Target: Thiaminase-2/PQQC domain-containing protein from Mizuhopecten yessoensis

Target sequence: MPCVSNEERAFSVQDSIYLFKQQRNIVLAFEKAKESDQKEYLNAKRSTYEKLFLEEFKKWHIDDPYGIKLGQALIDYTEYEKNVVLTHDTIYFLVAMCPCLKLWPWLGKEIADGDHGIYTPWAKANFDPTYVGFEKVDKLIDEAEAMGQIDRNLALEVYNKCMNGEYQFFNSI

Starting minibinder sequence: MDEPLKKILKKGEEFAKKHGLSLSTSMFLNNIVFAAYNKLKKLIPNISDKELQDIFSSGDFFDFLDKIIEKFKQ

Here is the predicted structure of the unmutated complex.
Amino acid sequence: MPCVSNEERAFSVQDSIYLFKQQRNIVLAFEKAKESDQKEYLNAKRSTYEKLFLEEFKKWHIDDPYGIKLGQALIDYTEYEKNVVLTHDTIYFLVAMCPCLKLWPWLGKEIADGDHGIYTPWAKANFDPTYVGFEKVDKLIDEAEAMGQIDRNLALEVYNKCMNGEYQFFNSI
Amino acid sequence: MDEPLKKILKKGEEFAKKHGLSLSTSMFLNNIVFAAYNKLKKLIPNISDKELQDIFSSGDFFDFLDKIIEKFKQ
């Protein structure tokens, strides 16, 4: 296997800081959550993201996450998500967390069956078409809509901003 | 965010609302729009705004969305 490229390392360091910043956002959202289902979900994610960024910090030798210079796309993305936590009800932050959860399992199915065999091992390593972790957050969002606790237009605006942020981050590498 | 993408997303959101689809399903359809839009821009860097709009307004595209929606109704 070839060594990790400088570009892969730079992206991975940025992604590690994303996980850290998002974990901090999850802590804030957990503290303000009023609905027990939402609070329980955020508590589990608080632990998961902490484990993830600690592992990445060790792997990439990140001693001080605040000392790492971030690309502008990542700054914009993480600051927008923090603003959602601070200025909107917790359910909108759950919406903000969603962009990656639904796309990658579907895309993994579409790519894994592709006829370009040289990419098949990469697709299987990076996409899990059996992942269904989005179902719990979908249930929380749809229940909130059914109870009149979420504004559909605001939720879609948040989602689209976060999805655009995800795209801009991946393009910045 | 690109202006064609904003318009395409808005049309898809209106489609989902008109058909009584849940918020989470409308969000998923937007993922598909983002993915397809980005892939077209990478594959055809000089694609015009009108060409993008035409593709995402096509009957073939909405037939594809209908198939995806049926999987989520299970």

All structures were computed models, and the binding outcomes were predicted from them rather than measured.

## Mutant 1

L23Q/F34L was predicted to weaken binding greatly. The binder's L23 had sat among target I141, I150, A155 and L156, and its F34 against target N160, M163 and N164. The mutant could not be placed reliably. A polar amide in a hydrophobic pocket and a smaller side chain at 34 were both plausible causes.

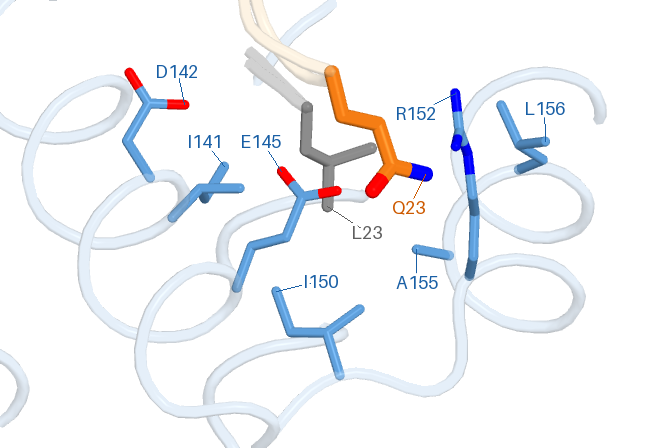
L23Q is shown with target I141, I150, A155 and L156, with the old side chain gray, the new one orange and target residues blue. Throughout, dashed lines are the polar contacts of just the one model drawn; a bond that most other predictions lack is treated as absent in the text.

## Mutant 2

S22P/T25E/N31Q/N38H was predicted to boost binding and became the parent sequence. In the binder's loop, P22 rested against target D142, which serine had only grazed. On helix 2, the longer Q31 gave up a hydrogen bond to the backbone of target P99, kept one to Y159 and reached M163. H38 added a hydrogen bond to the existing contact with target Y167, while E25 made no lasting contact. The closer fit may have helped, but no edit could be credited alone.

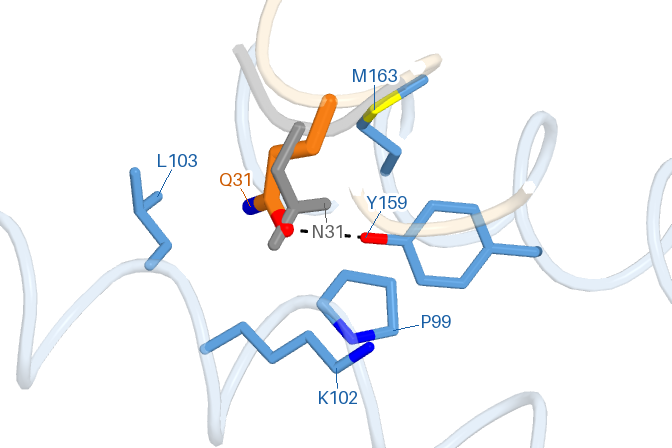
N31Q is shown with target P99, Y159 and M163.

## Mutant 3

The calculation strongly disfavored L9I/E13H/A16Q/H38P. In helix 1, I9 lost leucine's contact with target M163, H13 preserved glutamate's contacts with target L156 and N160, and Q16 stayed peripheral. P38 could not hydrogen-bond to target Y167 and may have distorted helix 2.

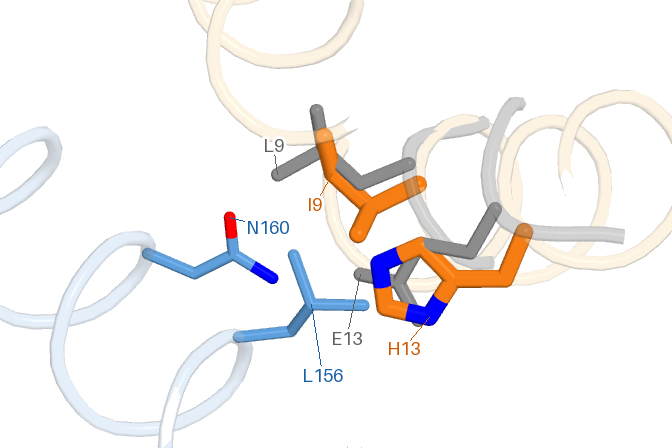
E13H and L9I are shown near target L156 and N160, with the old binder laid onto the new pose.

## Mutant 4

S26A/H38Q left predicted binding about the same, and the parent sequence was kept. Like serine, A26 only brushed target R152 and L156. Q38 reproduced histidine's packing and hydrogen bond with target Y167, suggesting that either polar side chain could serve.

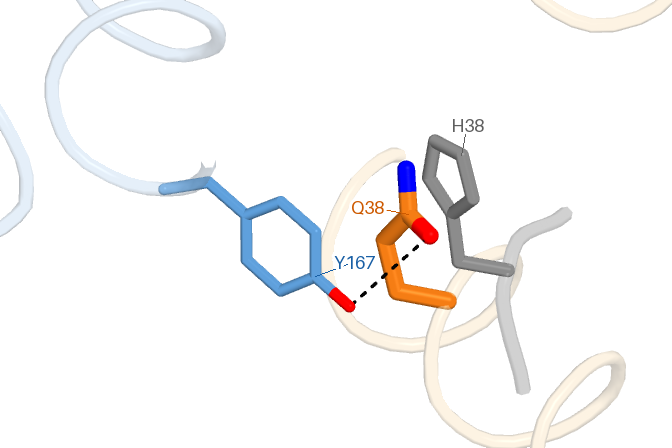
H38Q is shown with target Y167.

## Mutant 5

G12V/P22T/M27L/Q31F was expected to be a weaker binder. The pose shifted, and L27 kept target Y159 but lost methionine's reach to V95, C98 and I141. F31 traded the hydrogen bond to target Y159 for contact with L103 and W106. T22 hydrogen-bonded to target D142, and V12 stayed off the interface. The new contacts apparently did not make up for the losses.

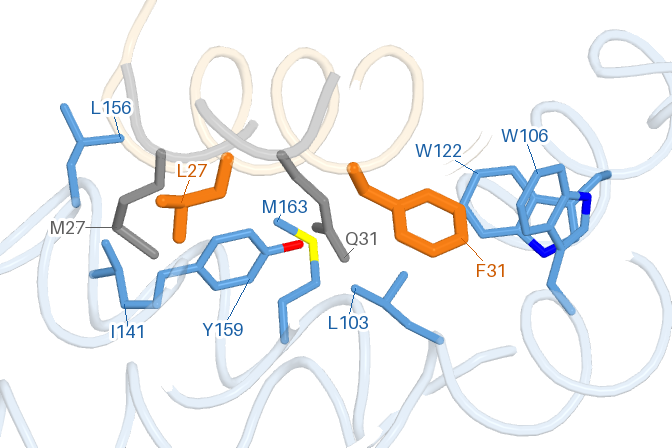
Q31F and M27L are shown with target L103, W106, I141 and Y159.

## Mutant 6

P22Q/L23S/S24R/N30I was predicted to bind far more weakly, and no dependable complex emerged. The edits replaced the binder's P22 beside target D142, its pocket-filling L23, and the side chains that hydrogen-bonded to target D142 (S24) and N160 (N30). Arginine might have seemed suited to the acidic patch, but may have been too bulky.

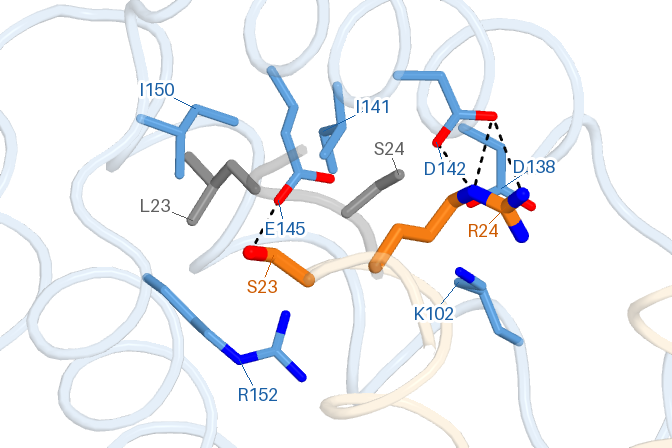
L23S and S24R are shown with target D138, I141, D142 and I150.

## Mutant 7

S24A/S26L/F34M/H38Y was predicted to diminish binding sharply. M34 retained phenylalanine's partners, L26 met target L156, and Y38 hydrogen-bonded to target N164 and Q168 instead of Y167. A24 lost serine's hydrogen bonds to target D142, a plausible cost despite a new backbone bond to K102.

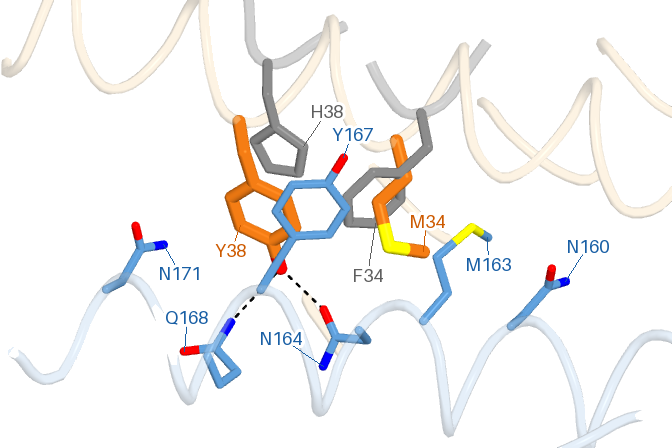
F34M and H38Y are shown with target M163, N164, Y167 and Q168.

## Mutant 8

K17E/P22K/H38Q/Q53I made little difference to predicted binding and was not carried forward. K22 lay against target D142 as proline had, and Q38 again preserved the bond to target Y167. The charge reversal at binder position 17 left only a glancing contact with target R152, and position 53, in helix 3, remained off the interface.

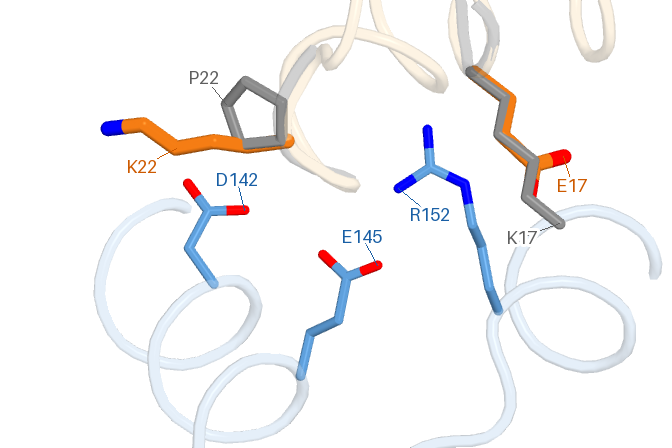
P22K and K17E are shown near target D142 and R152, with the old binder laid onto the new pose.

## Mutant 9

E13F/P22R/M27I/F34V was heavily disfavored by the calculation, which found no convincing placement. F13 could not supply glutamate's hydrogen bond to target N160, and R22 replaced the proline beside target D142. The shorter, beta-branched I27 and V34 probably covered the target's V95/C98 and M163/Y167 surfaces poorly.

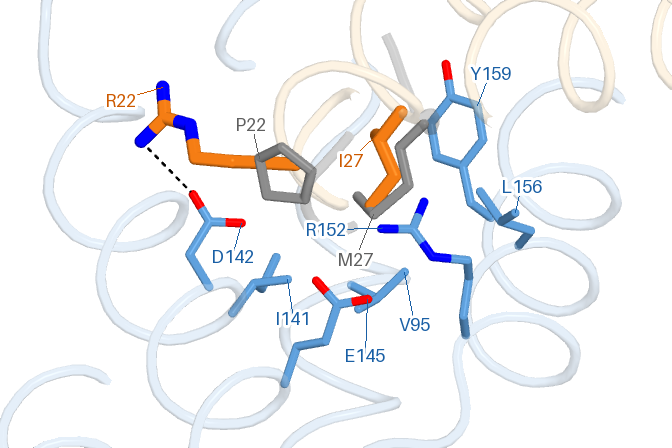
M27I and P22R are shown with target V95, I141, D142 and Y159.

## Mutant 10

M1Y/E13V/L21M/F28Y was expected to be a much weaker binder. Y1 added target K161 to methionine's contacts, and M21 kept the backbone bond to target R152. However, V13 lost the hydrogen bond to target N160, and Y28 left target K102. Either loss might have contributed.

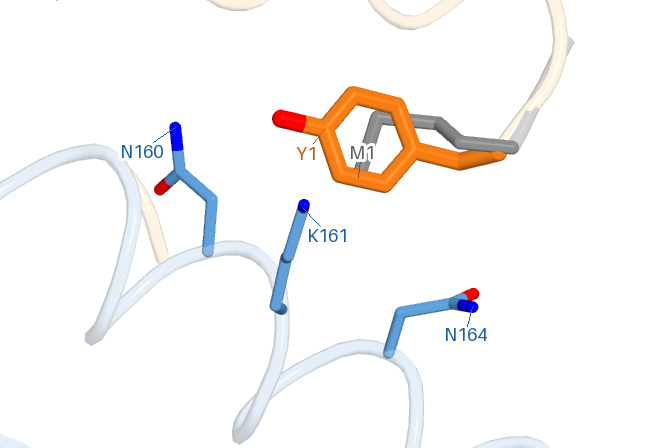
M1Y is shown with target N160, K161 and N164.

## Mutant 11

A16V/K17L/S24T/Q31E was predicted to weaken binding substantially. V16 stayed marginal, L17 settled against target R152, and T24 kept a side-chain bond to target D142 but lost the backbone one. E31 still bonded to target Y159 and gained the C100 backbone, though placing a charge among P99, L103 and M163 may have been costly. The binder's E13 also lost its bond to target N160.

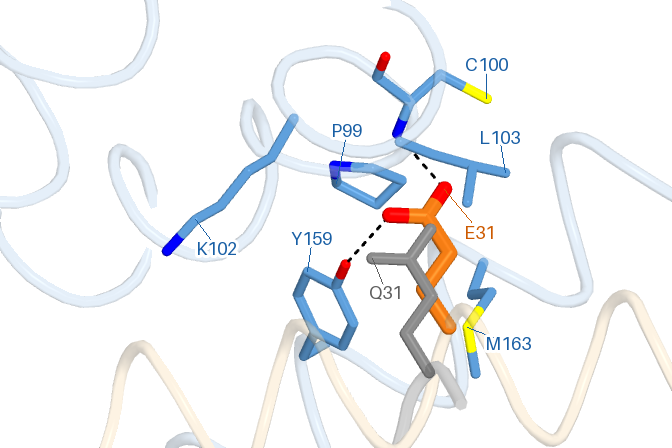
Q31E is shown with target P99, C100, L103, Y159 and M163.

## Mutant 12

With L23F/F34Q, the design was predicted to bind far more weakly and had no reliable pose. Phenylalanine may have overfilled the target pocket between I141 and L156, while glutamine removed the ring that had covered target M163 and Y167.

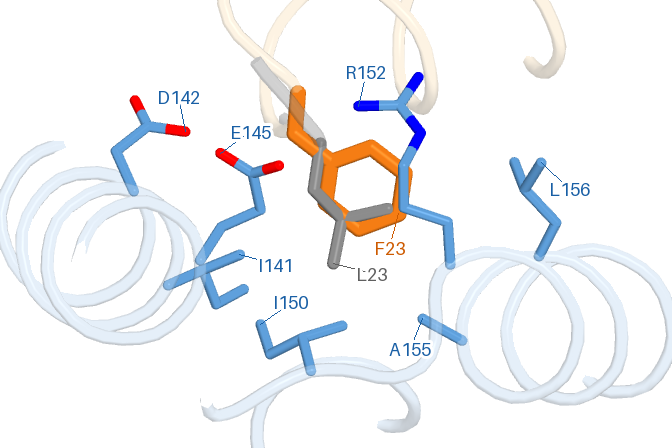
L23F is shown with target I141, I150, A155 and L156.

## Mutant 13

The calculation strongly disfavored L9M/P22N. M9 kept target M163 and added N160, and N22 replaced proline's packing against target D142 with a hydrogen bond. These contacts did not explain the drop.

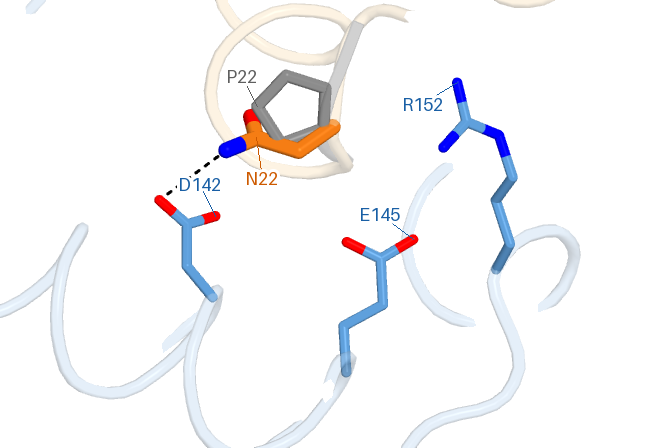
P22N is shown near target D142, with the old binder laid onto the new pose.

## Mutant 14

E13M/N30G was predicted to diminish binding greatly. The binder's E13 and N30 had each hydrogen-bonded to target N160. M13 merely lay against it and L156, and G30 had no side chain to offer. Leaving that amide without these partners probably hurt, and glycine may also have loosened helix 2.

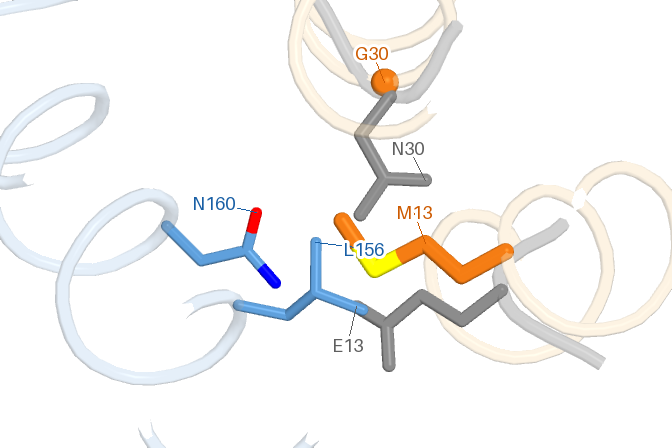
E13M and N30G are shown with target L156 and N160.

## Mutant 15

F28Q/A35Q was predicted to strengthen binding and became the parent sequence. Q28 made less contact with target K102 than phenylalanine had, and Q35 just reached target L103, so their contacts did not account for the gain. Polar, helix-friendly glutamines may simply have suited this edge of helix 2.

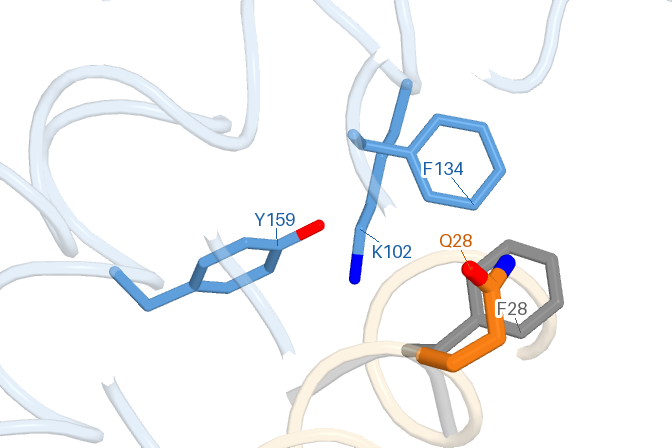
F28Q is shown with target K102.

## Mutant 16

L21V/Q28L/N30D/F34D was expected to be a far weaker binder. V21 kept the backbone bond to target R152, and L28 only skimmed target W106 and L107. D30 lost the bond to target N160, and D34 lost target N164 and Y167. Both carboxylates ended up against the target's nonpolar M163, probably an unfavorable setting.

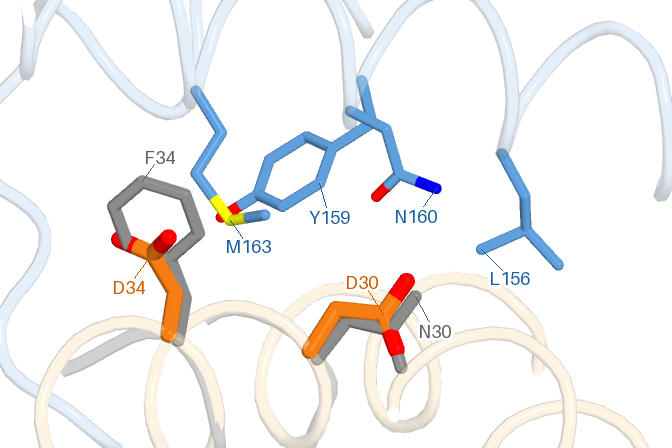
N30D and F34D are shown near target N160 and M163, with the old binder laid onto the new pose.

## Mutant 17

M1L/L23K/S24R/Q31M was predicted to weaken binding severely, with no trustworthy complex. K23 put a charge where leucine had filled the target's hydrophobic pocket, a likely liability. R24 and M31 removed the side chains bonded to target D142 and Y159, and L1 altered the residue beside target N160 and N164.

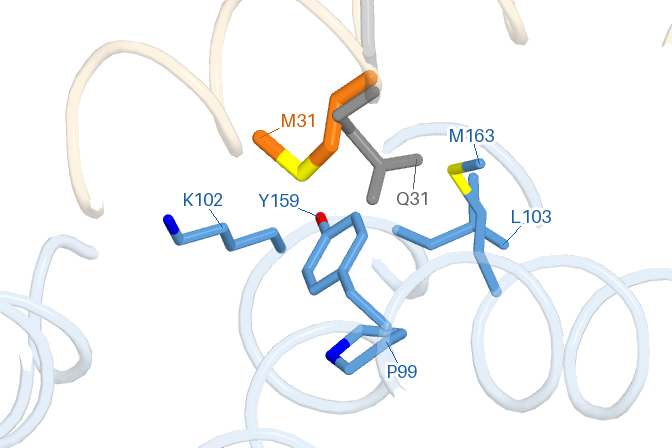
Q31M is shown near target L103, Y159 and M163, with the mutant laid onto the earlier design's pose.

## Mutant 18

M27P/Q31D was strongly disfavored by the calculation and could not be placed with confidence. Proline probably disrupted helix 2 while removing methionine's reach to target V95, C98 and I141. Aspartate was shorter than glutamine and charged, a likely mismatch beside target L103 and M163.

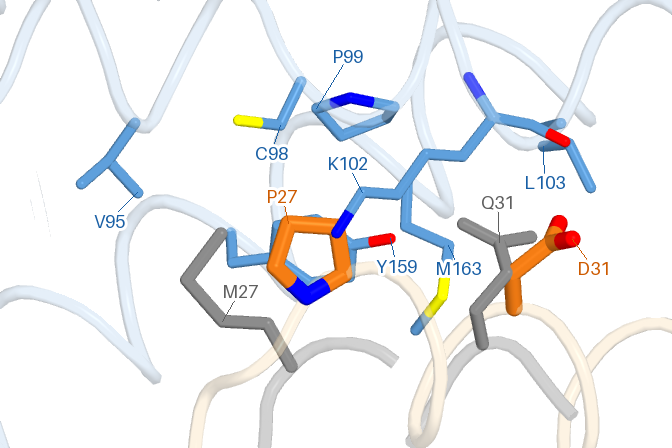
Q31D and M27P are shown near target V95, C98, Y159 and M163, with the mutant laid onto the earlier design's pose.

## Final design

Mutant 15 was the best overall, carrying S22P/T25E/F28Q/N31Q/A35Q/N38H. It had a confidently modelled interface and was predicted to bind far more tightly than the starting design.

Final sequence: MDEPLKKILKKGEEFAKKHGLPLSESMQLNQIVFQAYHKLKKLIPNISDKELQDIFSSGDFFDFLDKIIEKFKQ

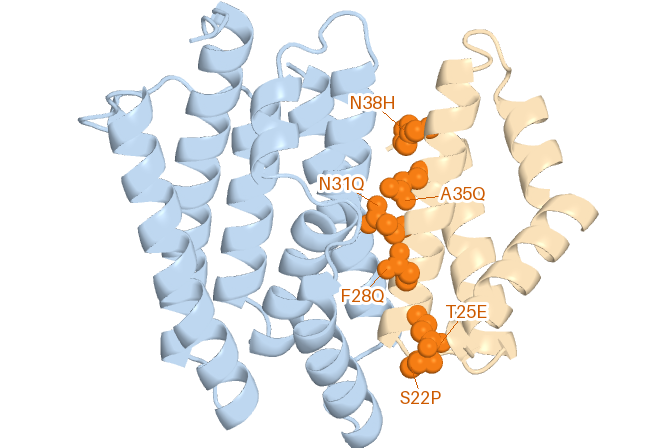
The final complex is shown with the target pale blue, the binder pale orange and side chains that differ from the start as orange spheres.

## What the target wanted

The predictions favored a hydrophobic stripe along binder helix 2: leucine at 23 among target I141, I150, A155 and L156, flexible methionine at 27 reaching target V95, C98 and Y159, and aromatic phenylalanine at 34 over target M163 and Y167. Binder L9 also covered target M163.

Around this stripe, they favored hydrogen bonds from a small serine at 24 to target D142, from E13 and N30 to target N160, from a neutral glutamine at 31 to target Y159, and from histidine or glutamine at 38 to target Y167. Proline or lysine fitted at binder position 22, and glutamines at 28 and 35 were favored as a pair.

Every mutant that replaced binder L9, E13, L23, S24, M27, N30 or F34 was disfavored, although edits always came in groups and individual blame remained uncertain. The calculations argued against proline within helix 2, charges facing nonpolar target patches, and giving up these hydrogen bonds for extra contact elsewhere.